# An antibody Fv against an Rrf2 family regulator

The surface this antibody covers combines helices and loops, with exposed leucines set among acidic and basic side chains. It belongs to an Rrf2 family transcriptional regulator from a Gemmatimonadota bacterium. All structures and outcomes here are computed, and none has been tested experimentally.

Target: MILSRACNYGLQAVLHLARHDGRPLLCKEISQALNIPQHFLAKILQDLSRRSLLQSFKGRGGGFKLARSADKIKLLDVVETIEGAEFDAGCVLGLRECSDEEACPVHHQWKQIRAQILNMLSEKSVKGLLEDTASQCLLALAEVKN

Starting Fv: VH: EVQLVESGGGLIQPGGSLRLSCAASGFTSSIRLMSWVRQAPGKGLEWVSVIYYDGKTNYADSVKGRFTISRDNSKNTLYLQMSSLRAEDTAVYYCARRGPLTRYYWGQGTMVTVSS VL: DIQMTQSPFTLSASVGDRVTITCRASQSSEVLVNWYQQKPGKAPKLLIYADTTLQSGVPSRFSGSESGTDFTLTISSLQPEDFATYYCQQSNIPPYTFGQGTKVEIK

Co-folded model of the target and the binder:
């Protein structure tokens, strides 16, 4: 998996919040809708809130919502918040320091793939991804909890 | 300890060519979005060029066809190749690198003077 | 391209004044704005990013706001070190265009 489970869950949670245009959602509500362990999701939502990608609200009617319009949140912002700013720096083989000077056998191919992934994440907003995603895909995710 | 250090500025005659360099340090990834921004004496900031994560480029109309942005990932260095220089290209040239949440890191700039 | 129209071009103010500088974007969608302070002979210094977020180490008298296409930098009580030129920058979608700048001068 190119992105961690935490990053996958974070992206799903942000997309879910972007689709839901009502009041803030509780971590429990998001957890149930997406079939994500609540304790794991809680850490992810806290990280996103610390970076001002989400707002958190306490009390009745509380929960989480996007801190800014979905068209102002890049997918890369979400990924960097969860994975850290240099998540792409390592070797795909994971066993040695890779650089342009000391390249492993797949280093140059992996570099090209990473560049395309980073470009997509930096260009695509949460709103843009939501508009591109089939409603059927999002509905299937929401129904997985059974 | 992230730093961007521009170099290669100087005095050049109209029609001449010059290559600016921006050495980046304190970053482990070399494939980030980077830009050149310039400021003519007494004037405002003007975006010049950008190189994207995948190496695609874009340019301001005022420099298109004359300037080429590139980078050497093995040296963690950004370049601006300037040709057919004009007096209106006289400016301090800044290197900029996109950081998290659209924050930008800036260098100190290098001065380019185009005059006879 | 997204164009940034900054006003005023110059502003005279006294220490202690509340100062407001505005940038108008040519569209409201997908626009994020950074604000910079620049003193003569120095590189621009980031004050505010993502419309409203204060950069670390920047005094709390600086704040940013947005409404539709209008983006505002406010200095709640001008200090002697705040006499400088200020720029807005559209920072989300290339080209990353700048406003024309606002020079804040002592009255």
């Amino acid at each position: 998996m190119i992105l961690s489970r935490a990053c996958n869950y974070g992206l799903q949670a942000v997309l879910h919040l972007a689709r839901h245009d009502g009041r803030p959602l509780l971590c429990k509500e998001i957890s149930q809708a997406l079939n994500i362990p609540q304790h794991f999701l809680a850490k992810i939502l806290q990280d996103l809130s610390r970076r001002s990608l989400l707002q958190s609200f306490k009390g009745r009617g509380g929960g989480f919502k996007l801190a800014r319009s979905a068209d102002k949140i890049k997918l890369l912002d979400v990924v960097e918040t969860i994975e850290g700013a240099e998540f792409d720096a390592g070797c795909v083989l994971g066993l040695r320091e890779c650089s342009d000077e000391e390249a492993c056998p797949v280093h140059h191919q992996w570099k090209q793939i990473r560049a395309q992934i980073l470009n997509m994440l930096s260009e695509k907003s949460v709103k843009g991804l939501l508009e591109d995603t089939a409603s059927q895909c999002l509905l299937a995710l929401a129904e997985v909890k059974n | 300890e992230v730093q961007l250090v521009e170099s290669g500025g100087g005095l050049i005659q109209p029609g001449g060519s010059l290559r600016l360099s921006c050495a980046a340090s304190g970053f482990t990834s070399s494939i980030r979005l980077m830009s050149w921004v310039r400021q003519a004496p007494g004037k405002g900031l003007e975006w010049v060029s950008v190189i994207y994560y995948d190496g695609k480029t874009n340019y301001a109309d005022s420099v298109k066809g004359r300037f080429t942005i590139s980078r050497d990932n093995s040296k963690n260095t950004l370049y601006l190749q300037m040709s057919s220089l004009r007096a209106e290209d006289t400016a301090v040239y800044y290197c900029a690198r996109r950081g998290p949440l659209t924050r930008y890191y800036w260098g100190q700039g290098t001065m380019v003077t185009v005059s006879s | 391209d997204i164009q940034m129209t900054q006003s005023p071009f110059t502003l005279s103010a006294s220490v202690g004044d509340r100062v407001t500088i505005t940038c108008r974007a040519s569209q409201s969608s997908e626009v994020l704005v950074n604000w910079y302070q620049q003193k003569p002979g120095k590189a621009p210094k980031l004050l505010i990013y993502a419309d409203t977020t204060l950069q670390s180490g920047v005094p709390s008298r600086f704040s940013g706001s947005e409404s539709g296409t209008d983006f505002t930098l406010t200095i709640s009580s001008l200090q002697p070190e705040d006499f400088a030129t200020y720029y807005c920058q559209q920072s989300n979608i290339p080209p990353y265009t700048f406003g024309q700048g606002t020079k804040v001068e002592i009255k």

Numbering runs sequentially along each chain. Each variant is built from, and compared with, the best design so far, the incumbent.

## Heavy-chain I31→A and Y53→R

This pair is predicted to destabilize the complex severely. In the incumbent, I31 packs against target R114, A115 and L118, and Y53 against L76, L118, N119 and S122. The variant has no reliable pose. Shrinking one side chain and charging the other may both weaken the cover over target L118.

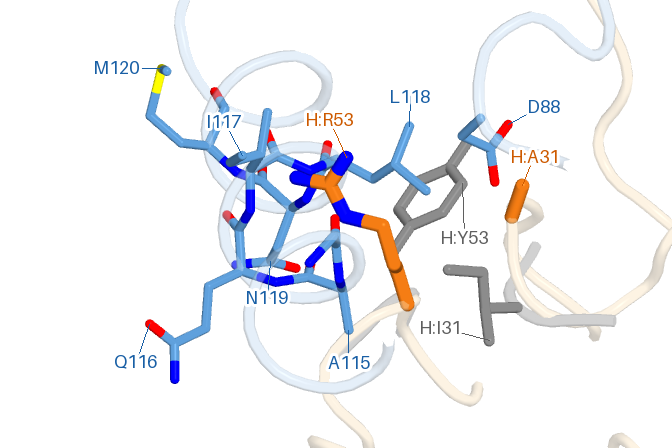
Heavy-chain I31→A and Y53→R overlaid on the incumbent's pose near target A115, L118 and N119, with old side chains gray, new ones orange and target residues blue. Each close-up shows one of several predicted models, with close polar atoms joined by dashes; the text goes by what most predictions agree on, which may be fewer bonds.

## Heavy-chain R32→M and L101→R, light-chain L32→W

The predicted result is strong destabilization, with no dependable placement. Heavy-chain R32 hydrogen-bonds to the target's A85 backbone and forms a salt bridge with D88, and methionine's side chain can do neither. The other mutations put charge against target L53 and D77 and bulk against K72, so any of them could be responsible.

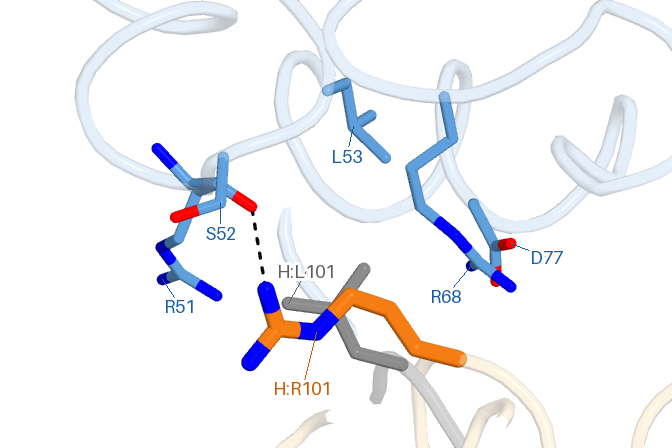
Heavy-chain L101→R near target L53, R68 and D77.

## Heavy-chain Y52→I, D54→P and R98→Y

Together these are predicted to destabilize the complex greatly. Y52 only grazes target N119, R98 brushes K74, L76 and D77, and D54 rests on A115 and N119. The new contacts are uncertain, but proline may distort the CDR-H2 loop, and tyrosine removes a positive charge near target D77.

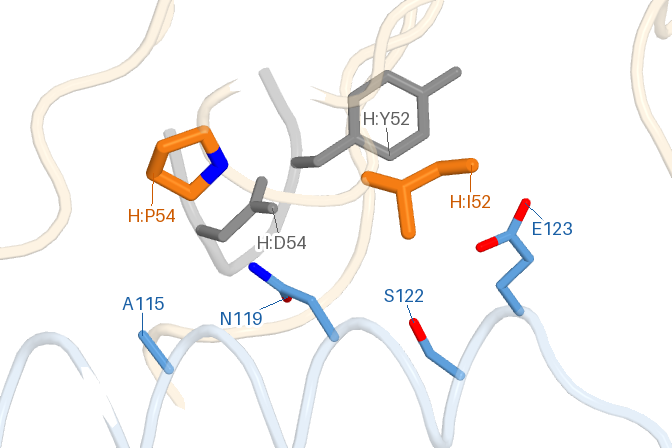
Heavy-chain Y52→I and D54→P near target A115, N119 and S122.

## Heavy-chain D54→P, light-chain D51→G

A large destabilization is again predicted, and the pose is unresolved. Glycine cannot keep the salt bridge from light-chain D51 to target K72. Proline at heavy-chain 54 recurs, but since it is never tested alone, its share is unknown.

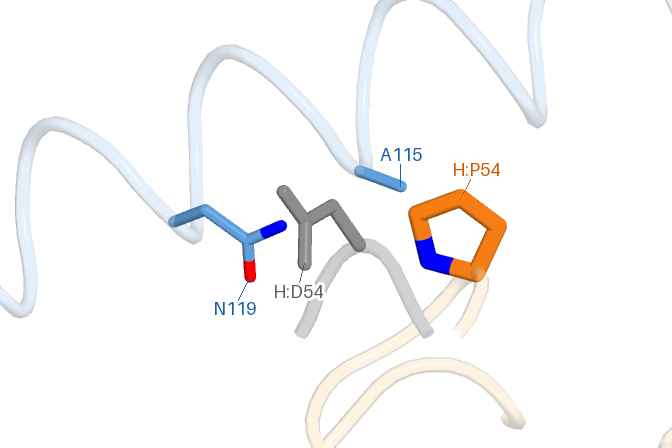
Heavy-chain D54→P near target A115 and N119.

## Heavy-chain G26→N and Y53→F, light-chain N92→V

This variant is predicted to be far less stable. G26 has no lasting target contact, N92 skims target D71 and K74, and phenylalanine retains the ring that Y53 lays against L118. Those contacts do not explain why the Fv no longer finds a convincing pose.

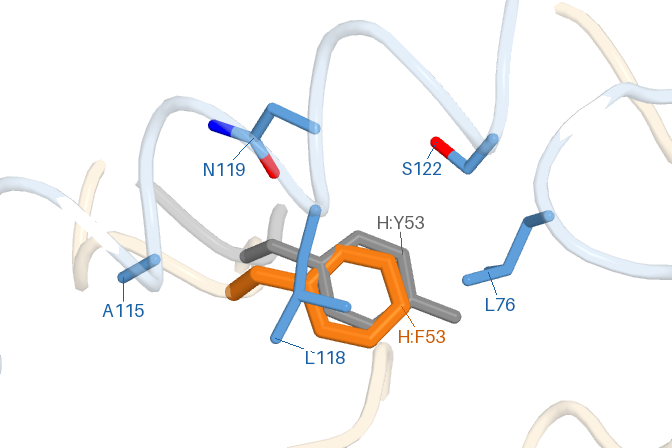
Heavy-chain Y53→F near target L76, L118 and N119.

## Heavy-chain I31→S and L101→A

These mutations are predicted to destabilize the complex sharply, leaving its arrangement uncertain. Both shorten hydrophobic side chains, I31 against target A115 and L118, and L101 against L53 and D77. Less buried nonpolar surface is a plausible cause.

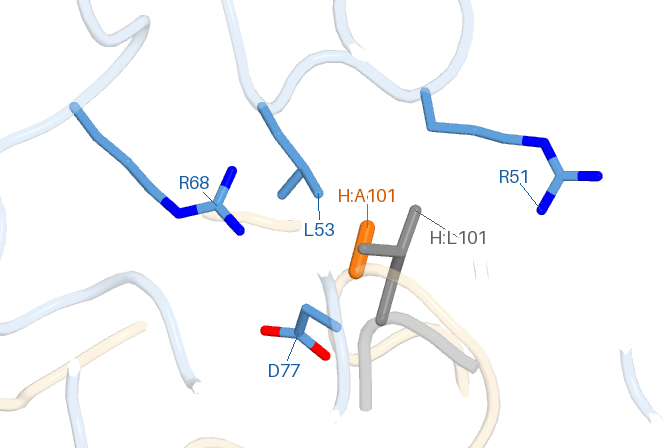
Heavy-chain L101→A near target L53 and D77.

## Heavy-chain R32→K, light-chain S29→K and E30→D

The combination is predicted to destabilize the complex, though less drastically. K32 keeps the charge but loses arginine's bonds to target A85 and D88, suggesting that the guanidinium group's reach and geometry matter. Heavy-chain T28 also loses its hydrogen bonds to target E86.

On the light chain, D30 keeps a backbone hydrogen bond to target D71 but brings like charges close. K29 barely reaches target D71 and E131, while N92 gains a hydrogen bond to K74.

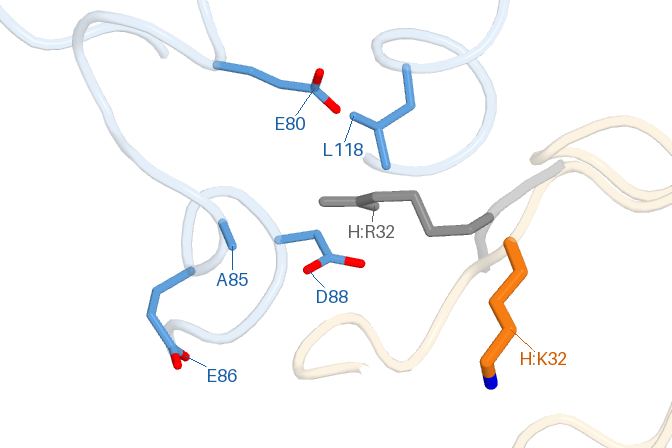
Heavy-chain R32→K near target A85, E86 and D88.

## Heavy-chain Y53→M and D54→W, light-chain E30→H

Predicted stability falls steeply. The incumbent uses these positions to contact target L118, N119 and D71, respectively. Tryptophan may crowd the helix bearing N119, although without a trustworthy pose this is conjecture.

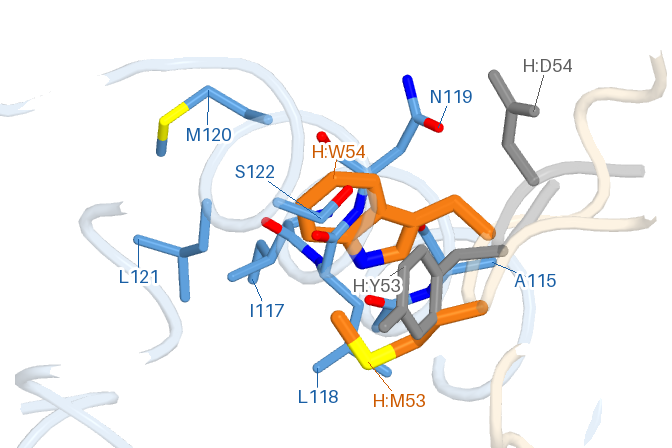
Heavy-chain Y53→M and D54→W overlaid on the incumbent's pose near target A115, L118 and N119.

## Light-chain E30→V and D51→Y

The pair is predicted to destabilize the complex heavily, and no clear pose emerges. E30 packs against target D71, and D51 pairs with K72. Tyrosine, like glycine before it, removes that pairing, which hints that target K72 favors an acidic partner.

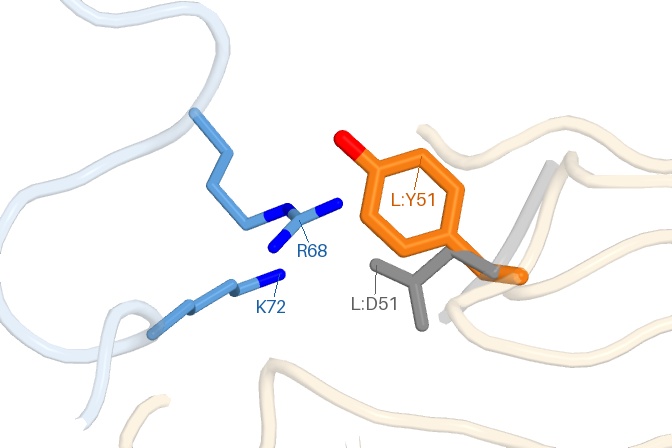
Light-chain D51→Y overlaid on the incumbent's pose near target R68 and K72.

## Heavy-chain P100→V, light-chain V31→Q

These mutations are predicted to stabilize the complex, and the variant becomes the incumbent. Proline hardly reaches target E80 and A85, whereas valine packs against D77 and E80. Neighboring L101 adds contacts with target S52 and R68. Light-chain Q31 preserves the backbone hydrogen bond to target K72.

A closer fit of CDR-H3 may outweigh the costs: heavy-chain T28 loses its bonds to target E86, heavy-chain D54 leaves A115, and light-chain E30 nears the like charge of D71.

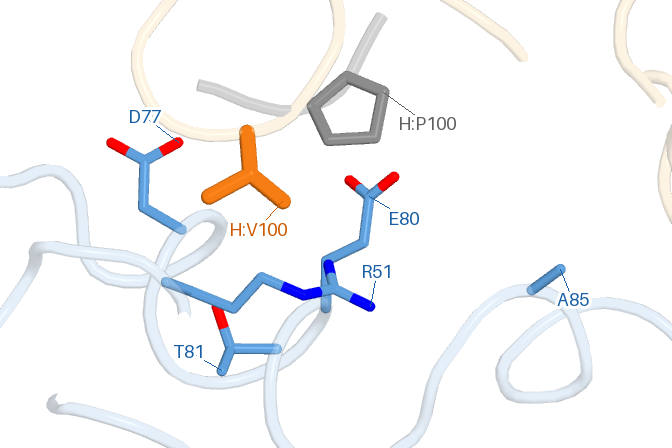
Heavy-chain P100→V near target D77, E80 and A85.

## Heavy-chain I31→Y and R98→L, light-chain L32→Q

Here the prediction is a major destabilization, with no settled pose. In the new incumbent, R98 forms a salt bridge with target D77, which leucine cannot supply. Tyrosine may also be too large for I31's place beside target L118, and glutamine makes L32's contact with K72 more polar.

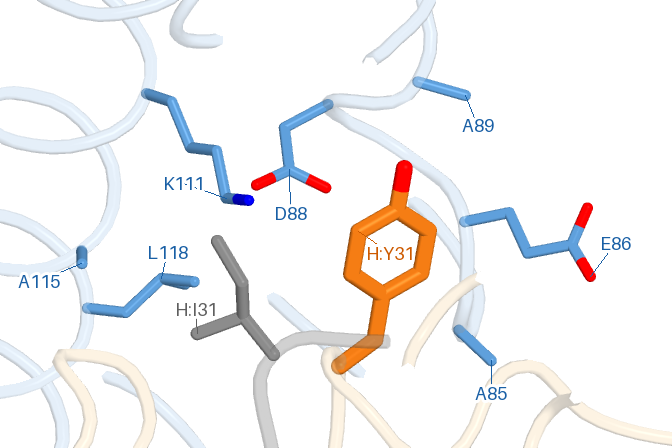
Heavy-chain I31→Y near target A115 and L118.

## Heavy-chain Y52→K and Y53→P

This pair is predicted to stabilize the complex and is carried forward. Where Y52 grazed target N119, K52 forms a salt bridge with E123. P53 keeps only the L118 contact, so an aromatic ring is evidently dispensable in this setting.

Heavy-chain I31 trades packing on target A115 for a backbone hydrogen bond to D88, while R32 engages L76 and the A85 backbone. The new charge pair may help, but the two mutations cannot be separated.

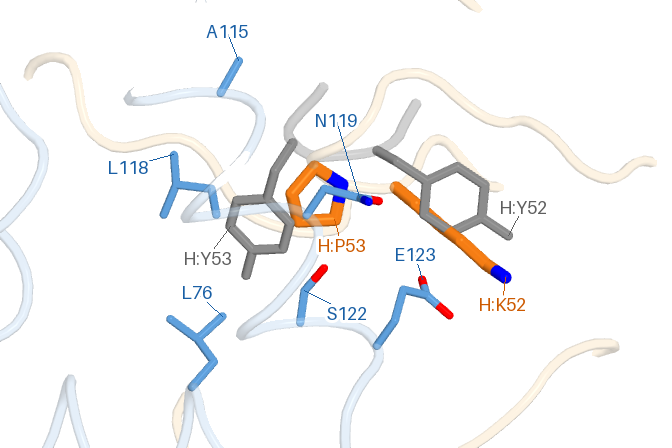
Heavy-chain Y52→K and Y53→P near target L118, N119 and E123.

## Light-chain E30→S and T53→I

A pronounced destabilization is predicted. Serine still packs against target D71 and removes the like-charge approach. Isoleucine contacts target S52 but loses threonine's hydrogen bond to R68, and heavy-chain P53 gains contact with N119. The lost bond may matter, though these modest shifts hardly explain so large a drop.

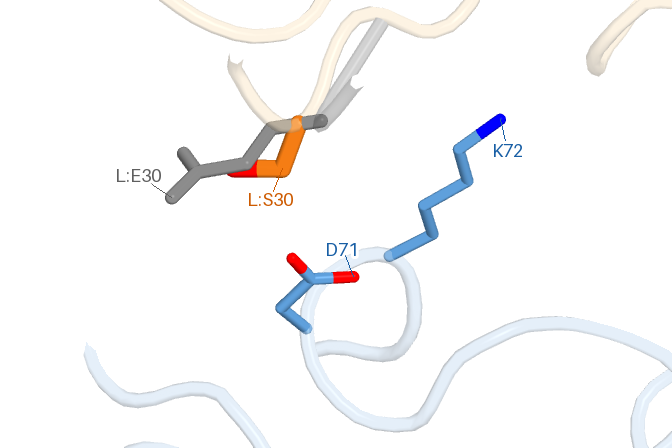
Light-chain E30→S near target D71 and K72.

## Heavy-chain L33→I and T102→G, light-chain T52→N

The trio is predicted to stabilize the complex and replaces the incumbent. I33 packs against target S122, where leucine had no steady contact. Like the threonines they replace, G102 stays clear of the target and N52 just brushes its R68.

Heavy-chain F27 now packs on target A85, and T28 hydrogen-bonds to the A85 and E86 backbones. Meanwhile, I31 and R32 release target D88, and R32 leaves L76. The gain may reflect a reseated CDR-H1 loop.

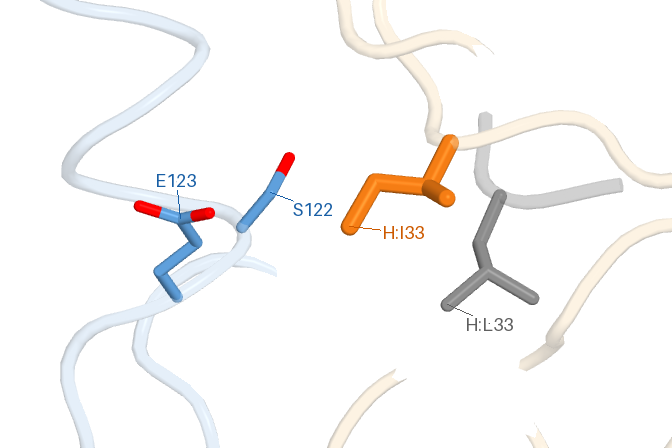
Heavy-chain L33→I near target S122 and E123.

## What the predictions favor

The best design carries heavy-chain L33→I, Y52→K, Y53→P, P100→V and T102→G, with light-chain V31→Q and T52→N. Its complex is confidently modelled and predicted to be far more stable than the starting one.

Final Fv: VH: EVQLVESGGGLIQPGGSLRLSCAASGFTSSIRIMSWVRQAPGKGLEWVSVIKPDGKTNYADSVKGRFTISRDNSKNTLYLQMSSLRAEDTAVYYCARRGVLGRYYWGQGTMVTVSS VL: DIQMTQSPFTLSASVGDRVTITCRASQSSEQLVNWYQQKPGKAPKLLIYADNTLQSGVPSRFSGSESGTDFTLTISSLQPEDFATYYCQQSNIPPYTFGQGTKVEIK

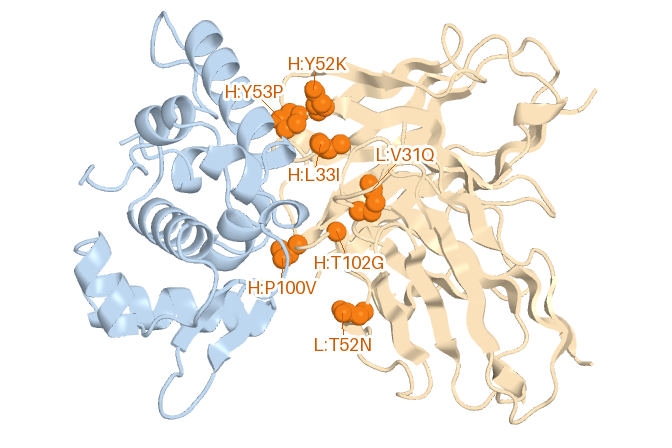
The final complex, with the target pale blue, the binder pale orange and mutated side chains as orange spheres.

The predictions favor aliphatic packing: heavy-chain I31 and P53 on target L118, I33 on S122, V100 on D77 and E80, and L101 on L53, with light-chain L32 along K72.

They also favor complementary charges. Heavy-chain R32 and R97 pair with target E80, R98 with D77, and K52 with E123, while light-chain D51 and E66 meet K72. Hydrogen bonds from heavy-chain T28 to the target's A85–F87 backbone, and D54 to N119, complete the fit.

Because mutations come in groups, the cautions are provisional. The predictions argue against shrinking or enlarging heavy-chain I31, replacing R32 or L101, putting proline or tryptophan at heavy-chain 54, changing light-chain E30, and removing the charges that face target K72 and D77.